# Sequence changes in a nanobody directed at a RelE/ParE family toxin

The target was a type II toxin-antitoxin system RelE/ParE family toxin from Alphaproteobacteria.

Target sequence: MPLEILRSPAAEADLFDIWAFIAEDSVSAADRHLRRLMEVLHTLAAAPAMGRERGELAPGLRSFPVGNYALYYRIEGNSLILVRALNAARQAEPDLFID

Starting nanobody, numbered sequentially along the chain: QVQLQESGGGLVQAGGSLRLSCAASGSILFLYTTGWYRQAPGKEREFVAGIDFFGTTYYADSVKGRFTISRDNAKNTVYLQMNSLKPEDTAVYYCAVTSRVGFSVSPFALSSMDYWGQGTQVTVSS

Predicted complex (target, then binder):
């Protein structure tokens, strides 16, 4: 049974920032990238243990790479909470996951 | 963080058509499920039509076959094409969005909506 997907305000801003960056060059490419990210998020909702545990960054946090980006999420009850969506090359630090 | 502005309302005779627009700023509508709702004087706000992240459309029974919801991602706008309008369609029409993606609960419940527009009046005369 897939989890319900929720997004933190920070994750919503991240997704918009990713879209906006790509859309300066191509709106259709930006839409495709966001669709891909959301499709992976749906896959994680059905199999949340697929992501790597990242307890060193925040309790219960997991990550999953998607191309140049990584999705950071946690599980709360029957919900998958997307916490952040960040450039995969960026070094993750605990202060990025407060909230 | 998402701001929604409806437009396209007005006065129209029964049998006529109107197209409502819901333009967003502060984010992109593609990331959200968008619904159109309406509220007539003295009645509760009710669901009219919705479009989810995947582009799947949903309609209240009272408007099926007459109304069409669509989304233009390039213009960051969701539309409600209303044809064959009837006096009972008279209401203030609102758009609203939710980031919720649920498999066990309808995303169009009023309590699910995160951001609401200001509303646009549609009046259908006999």
């Amino acid at each position: 049974m897939p989890l319900e997907i929720l997004r933190s305000p920070a994750a919503e801003a991240d997704l918009f920032d990713i879209w906006a960056f790509i859309a300066e060059d191509s709106v259709s490419a930006a839409d495709r990238h966001l669709r891909r990210l959301m499709e992976v998020l749906h896959t994680l909702a059905a199999a949340p243990a697929m992501g790597r545990e990242r307890g060193e960054l925040a309790p219960g946090l997991r990550s999953f790479p998607v191309g140049n980006y990584a999705l950071y999420y946690r599980i709360e009850g029957n919900s998958l909470i997307l916490v952040r969506a960040l450039n995969a090359a960026r070094q993750a630090e605990p202060d990025l996951f407060i909230d | 963080q998402v701001q929604l502005q409806e437009s396209g309302g007005g006065l129209v005779q029964a049998g006529g058509s109107l197209r409502l627009s819901c333009a967003a700023s502060g984010s992109i509508l593609f990331l959200y499920t968008t619904g159109w709702y309406r509220q007539a004087p003295g009645k509760e706000r009710e669901f009219v039509a919705g479009i989810d992240f995947f582009g799947t459309t949903y309609y209240a029974d009272s408007v099926k076959g007459r109304f069409t919801i669509s989304r233009d991602n390039a213009k960051n706008t969701v539309y409600l094409q209303m044809n064959s309008l009837k006096p009972e369609d008279t209401a203030v029409y609102y758009c609203a969005v939710t980031s919720r993606v649920g498999f066990s609960v309808s995303p169009f419940a009023l309590s699910s909506m995160d951001y609401w527009g200001q509303g646009t009046q549609v009046t259908v005369s006999s």

All structures and outcomes described here were computed, and none rests on a binding measurement.

Design 1. Phe54Leu replaced a ring in the nanobody's CDR2 that rested against target His42. Predicted affinity was about the same, and the starting sequence remained the baseline. The smaller leucine only grazed target Arg35 and Glu39, which suggested that the ring's contact had contributed little.

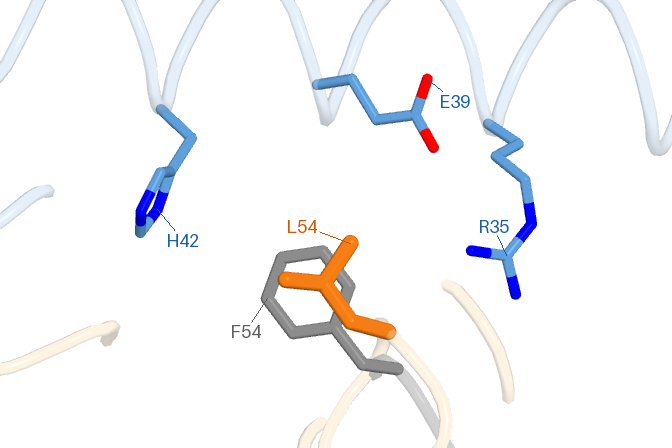
Phe54Leu beside target Arg35, Glu39 and His42, with the old side chain in gray, the new one in orange and target residues in blue. Throughout, dashed lines are the polar contacts of just the one model drawn; the text follows the consensus of the predictions, so the two can differ.

Design 2. Ser27Tyr/Phe30Tyr altered CDR1, where Ser27 brushed target Phe16 and Phe30 lay against target Leu34 and Arg35. Computed binding went down. The nanobody could not be placed reliably, so no contacts explained the loss.

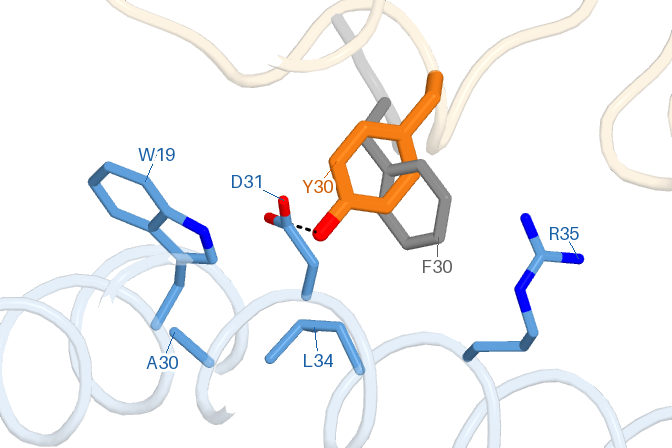
Phe30Tyr with target Trp19, Asp31, Leu34 and Arg35.

Design 3. Phe53Pro changed a CDR2 residue in contact with target Met38. Predicted affinity was higher, and this became the baseline. Proline kept that contact and binder Phe54 now reached Met38 too, although binder Arg100 lost its packing against target Glu4. The compact, rigid proline may have helped the loop settle against the target helix.

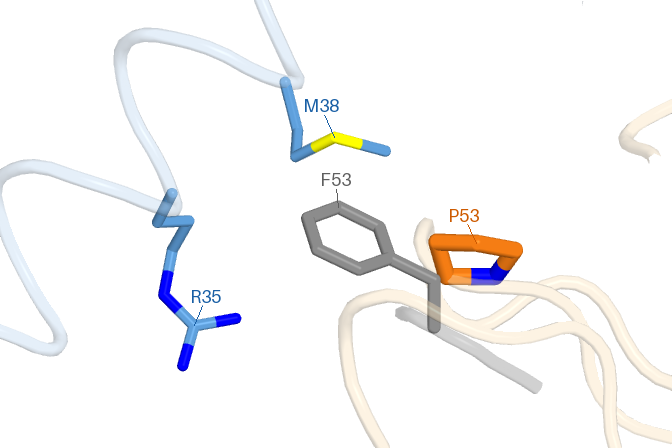
Phe53Pro with target Arg35 and Met38.

Design 4. In Phe54Met/Ser99Glu, the outgoing phenylalanine touched target Met38 and His42, and the CDR3 serine made a backbone hydrogen bond to target Arg7. Computed binding went down sharply. Met54 contacted target Arg35, Met38, Glu39 and His42, but Glu99 lay close to target Glu12, and the nanobody shifted, losing contacts that included target Trp19 and Leu6. Repulsion between the two carboxylates in this pose was a plausible cause.

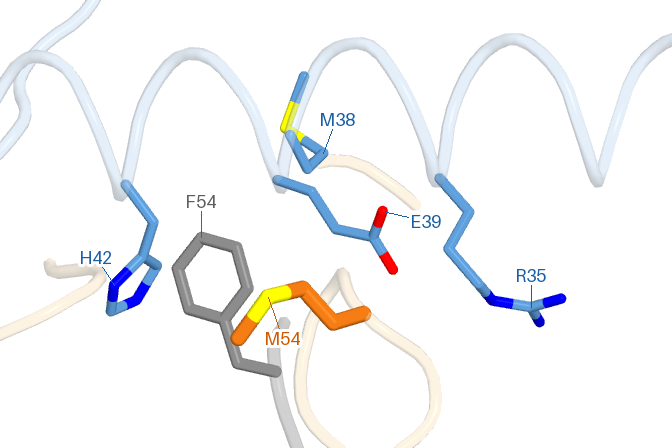
Phe54Met with target Arg35, Met38, Glu39 and His42.

Design 5. Phe54Met/Val101Trp paired the same CDR2 change with one in CDR3, where Val101 packed against target Ile5 and hydrogen-bonded to it, backbone to backbone. The pair gave higher predicted affinity and was carried forward. Trp101 preserved both interactions and extended to target Met38, Leu41 and His42, while Met54 lay on target Glu39 and His42. The large indole probably helped by bridging strand and helix, though this comparison did not separate the changes.

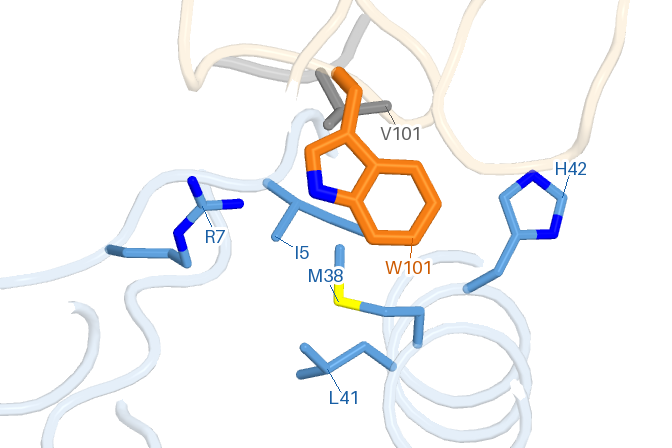
Val101Trp with target Ile5, Arg7, Met38, Leu41 and His42.

Design 6. Ser99Glu was made alone, at a serine that now only skimmed target Ile5, Arg7 and Glu12. Computed binding went up, giving a new baseline. Glu99 packed against target Leu6 and formed a backbone hydrogen bond to Arg7. CDR1 contacts also rearranged, with Ser27 bonding to target Glu12 and Phe30 replacing Ile28 on target Trp19. Only Trp101 distinguished this sequence from design 4, so the tryptophan may have supported a pose that accommodated the glutamate.

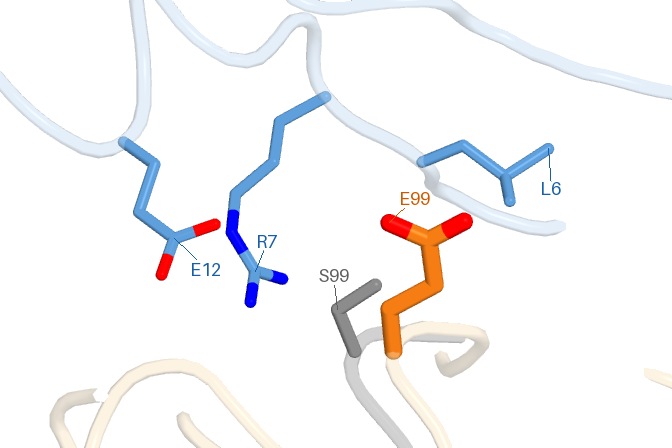
Ser99Glu with target Leu6, Arg7 and Glu12.

Design 7. Phe103Leu replaced a CDR3 residue that touched target Pro2, Leu3, His42, Ala45 and Ala46 and paired with the Leu3 backbone. Predicted affinity was much lower. Leucine contacted only target Glu4, to which binder Ser104 lost its hydrogen bond. A broad, flat ring seemed necessary to fill the space between the target's N-terminus and helix.

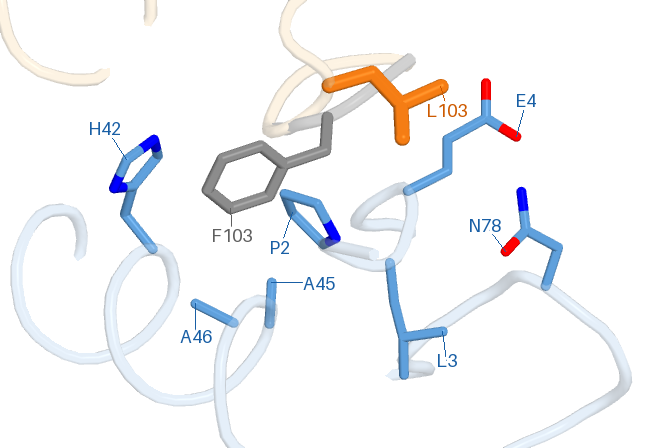
Phe103Leu with target Pro2, Leu3, Glu4, His42, Ala45 and Ala46.

Design 8. Ser27Lys exchanged the CDR1 serine that hydrogen-bonded to target Glu12. Computed binding hardly moved, and serine was retained. Despite its complementary charge, lysine made only marginal contact with Glu12 and formed no salt bridge, which may explain the lack of gain.

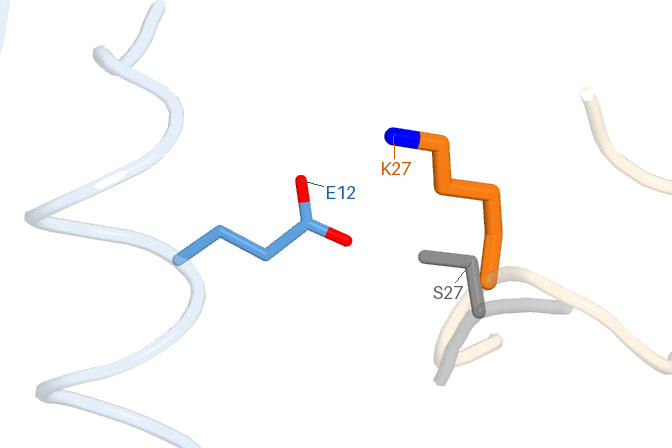
Ser27Lys with target Glu12.

Design 9. Phe30Tyr/Arg100Tyr involved two loops: in CDR1, Phe30 rested on target Trp19 and Leu34, and in CDR3, Arg100 lay along target Glu4 and Leu6, forming a salt bridge with Glu4. The result was far lower predicted affinity. No dependable pose emerged. Either losing the salt bridge or adding a hydroxyl at a hydrophobic patch could have been responsible.

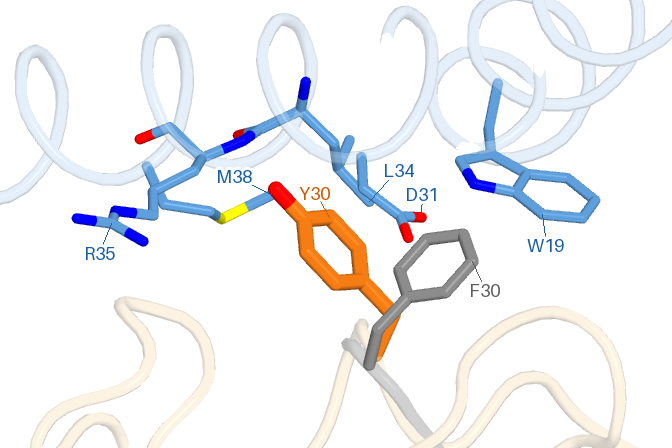
Phe30Tyr, laid onto the earlier design's pose, with target Trp19, Leu34, Arg35 and Met38.

Design 10. Glu99Ser/Trp101Thr removed the glutamate touching target Leu6 and Arg7 and the indole spanning target Ile5, Met38, Leu41 and His42. Computed binding went down steeply. Ser99 hydrogen-bonded to target Glu12, and Thr101 kept only the backbone bond to Ile5. Because serine had been tolerated in design 5, the lost tryptophan packing was the likelier main cause.

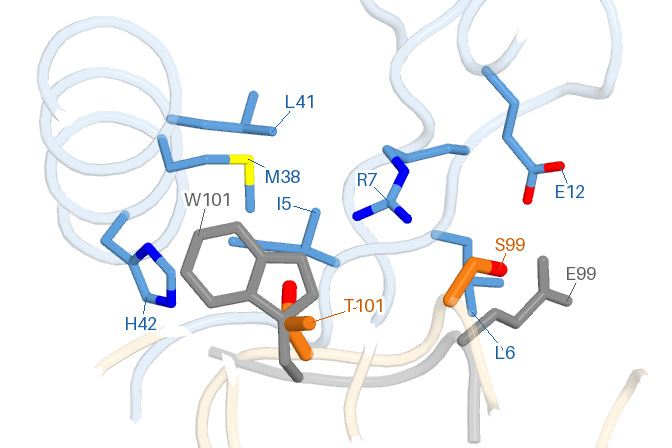
Glu99Ser/Trp101Thr with target Ile5, Leu6, Arg7, Glu12, Met38, Leu41 and His42.

Design 11. Phe103Tyr added a hydroxyl to the ring lodged among target Pro2, Leu3, His42, Ala45 and Ala46. Predicted affinity was essentially unchanged, and the baseline stood. Tyrosine kept all these contacts and added a hydrogen bond to His42. Taken with the leucine variant, this pointed to the aromatic ring as the important feature.

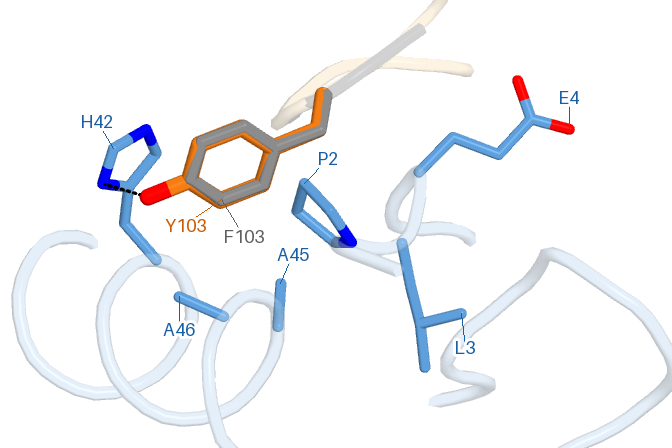
Phe103Tyr with target Pro2, Leu3, His42, Ala45 and Ala46.

Design 12. Ile28Phe/Thr98Asp changed a CDR1 residue lying on target Phe16 and a CDR3 residue with no persistent target contact. Computed binding went up, and both changes entered the baseline. Phe28 covered target Phe16 and Trp19, while binder Phe30 traded Trp19 for target Met38. Asp98 still made no lasting contact, so aromatic packing was the readier explanation, although an indirect contribution from the aspartate remained possible.

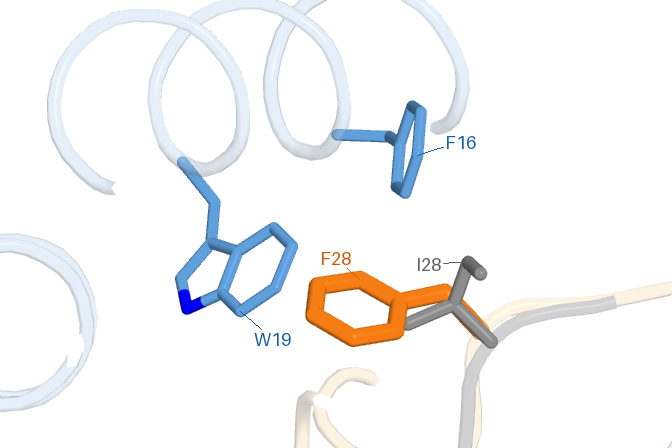
Ile28Phe with target Phe16 and Trp19.

Design 13. Phe30Tyr alone modified the CDR1 ring now seated on target Leu34, Arg35 and Met38. Lower predicted affinity followed. Tyrosine stayed on Leu34 and hydrogen-bonded to the Arg35 backbone, but no longer packed against Arg35 or Met38. The site appeared to prefer a wholly nonpolar ring, consistent with designs 2 and 9.

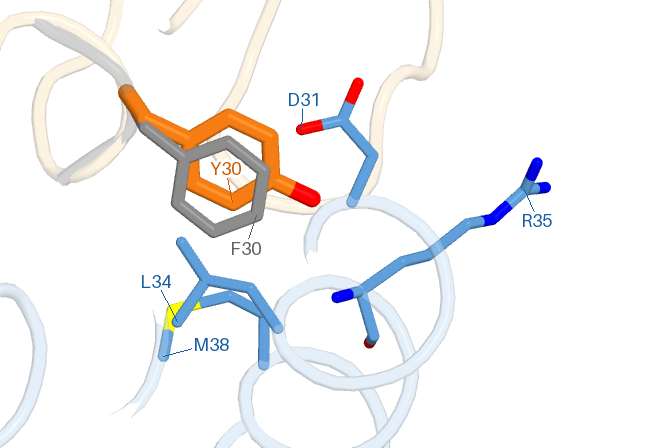
Phe30Tyr with target Asp31, Leu34, Arg35 and Met38.

Design 14. Leu31Arg/Trp101Arg replaced the CDR1 leucine contacting target Arg7, Glu12 and Leu15 and the CDR3 tryptophan contacting target Ile5, Met38 and His42. Computed binding went down by a wide margin. The modelled complex was uncertain, but positive charges would probably be hard to bury on these partly hydrophobic surfaces near target Arg7.

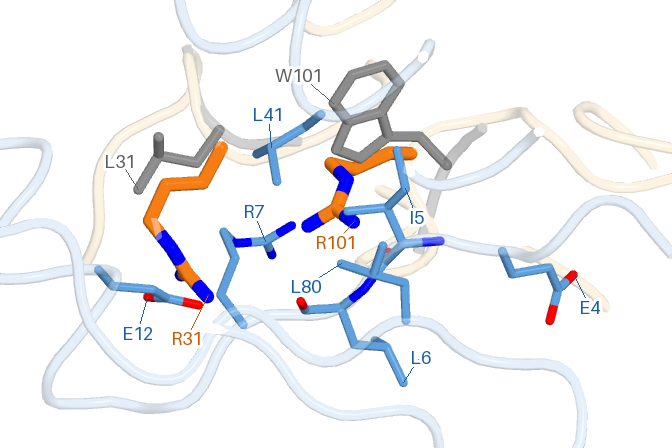
Leu31Arg/Trp101Arg, laid onto the earlier design's pose, with target Ile5, Arg7, Glu12 and Leu41.

Design 15. Tyr32Ala/Pro53Gly shortened the CDR1 tyrosine that hydrogen-bonded to target Glu12 and removed the CDR2 proline on target Met38. Predicted affinity was far lower. No binding orientation was well defined. A lost hydrogen bond and a more flexible CDR2 were both possible reasons.

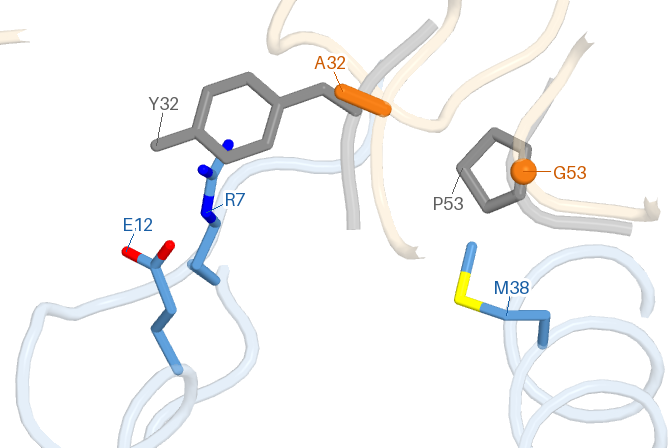
Tyr32Ala/Pro53Gly with target Arg7, Glu12 and Met38.

Design 16. Ser27Asp/Phe28Leu altered CDR1, where the serine lightly touched target Glu12 and the phenylalanine lay across target Phe16 and Trp19. Computed binding went down markedly. Without a trustworthy pose, charge repulsion from Glu12 and reduced aromatic packing remained conjectures.

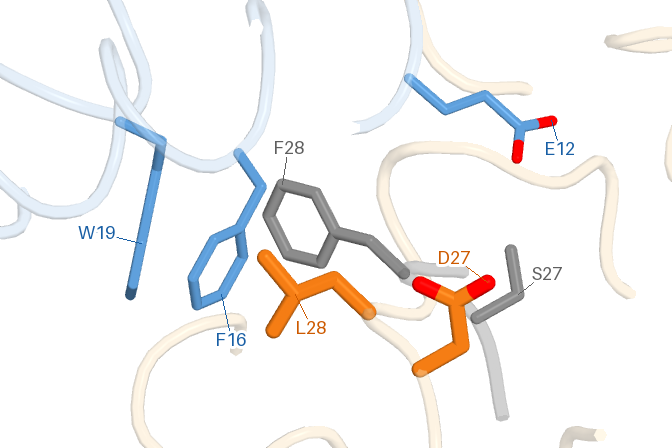
Ser27Asp/Phe28Leu with target Glu12, Phe16 and Trp19.

Design 17. Pro53Gly/Gly102Asn changed the proline on target Met38 and a CDR3 glycine in glancing contact with target Leu3, Ile5 and His42. This design had much lower predicted affinity. Gly53 scarcely reached Met38, Asn102 gained no firm contact, and binder Leu31 lost its backbone bond to target Arg7 and its packing on Leu15. Loosening CDR2 or crowding CDR3 may have disturbed the wider interface.

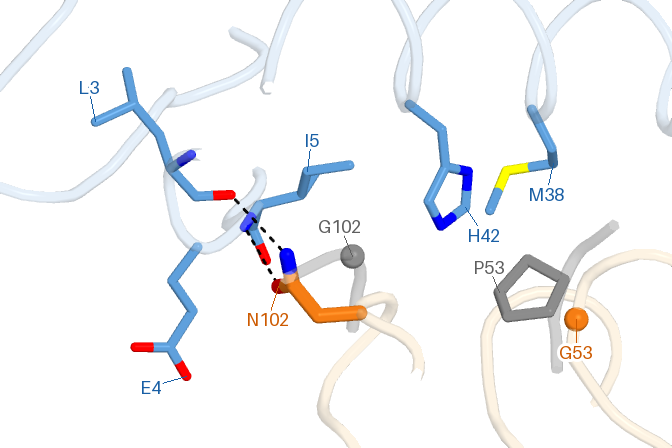
Pro53Gly/Gly102Asn with target Leu3, Glu4, Ile5, Met38 and His42.

Design 18. Trp101Tyr/Ser104Tyr replaced two CDR3 residues, the tryptophan on target Ile5, Met38 and His42 and a serine hydrogen-bonded to target Glu4. Computed binding went down. Tyr101 held Ile5 and Met38 and bonded to the Met38 backbone but lost His42, while Tyr104 only brushed Glu4. The new hydrogen bond apparently did not offset these losses.

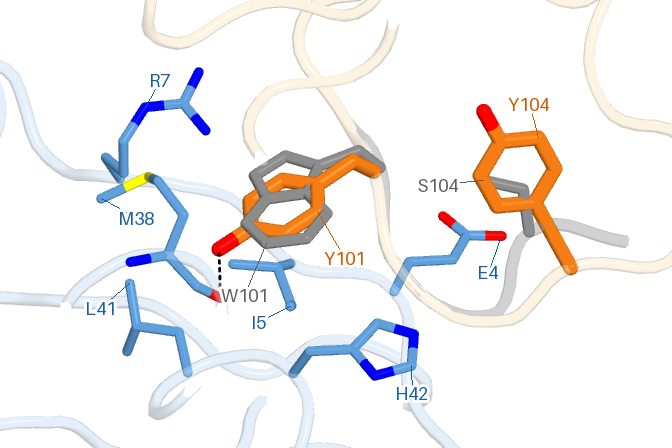
Trp101Tyr/Ser104Tyr with target Glu4, Ile5, Met38 and His42.

Design 19. Ser27Tyr/Phe30Glu changed the CDR1 serine at the edge of target Glu12 and the ring on target Leu34, Arg35 and Met38. Predicted affinity came out far lower. The pose was unresolved, but a carboxylate would probably fit poorly on the patch where even tyrosine had been unfavorable. Tyr27 may also have contributed.

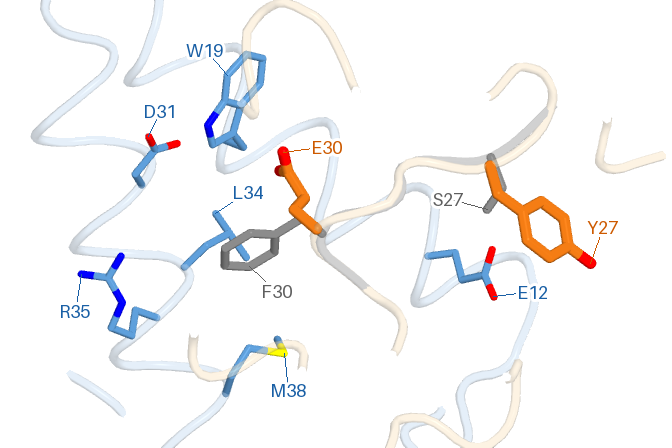
Ser27Tyr/Phe30Glu, laid onto the earlier design's pose, with target Glu12, Leu34, Arg35 and Met38.

Design 12 was the best overall, carrying Ile28Phe/Phe53Pro/Phe54Met/Thr98Asp/Ser99Glu/Val101Trp. Its predicted affinity was far higher than that of the starting nanobody, and its interface was modelled with confidence.

Final sequence: QVQLQESGGGLVQAGGSLRLSCAASGSFLFLYTTGWYRQAPGKEREFVAGIDPMGTTYYADSVKGRFTISRDNAKNTVYLQMNSLKPEDTAVYYCAVDERWGFSVSPFALSSMDYWGQGTQVTVSS

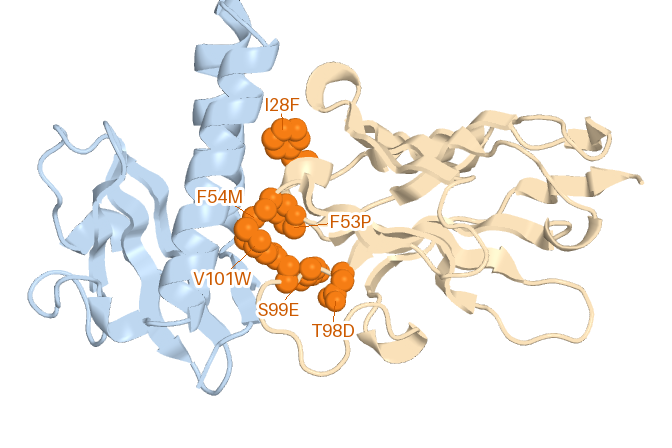
The final complex, with the target in pale blue, the binder in pale orange and side chains that differ from the start as orange spheres.

The predictions favored a binder that combined backbone hydrogen bonds along the target's N-terminal segment with hydrophobic packing on its helices. Binder Phe103 bonded to target Leu3, Trp101 to Ile5, and Leu31 and Glu99 to Arg7. Among the side chains tried, the preferred ones were tryptophan at binder position 101, phenylalanine or tyrosine at 103, phenylalanine at 28 and 30, and proline at 53. Around them, binder Arg100 and Ser104 made polar contacts with target Glu4, Tyr32 with Glu12, and framework Asn73 with Asp31, although none was tested alone. Binder position 54 accepted several nonpolar residues, and glutamate at 99 helped only alongside Trp101.

The predictions disfavored leucine at 103 and a hydroxyl on the ring at 30. They also went against paired changes that shrank residue 101, put glycine at 53 or placed charges on hydrophobic contacts. At the aromatic positions, an added hydrogen bond brought no predicted gain, and preserving the packing appeared to matter more.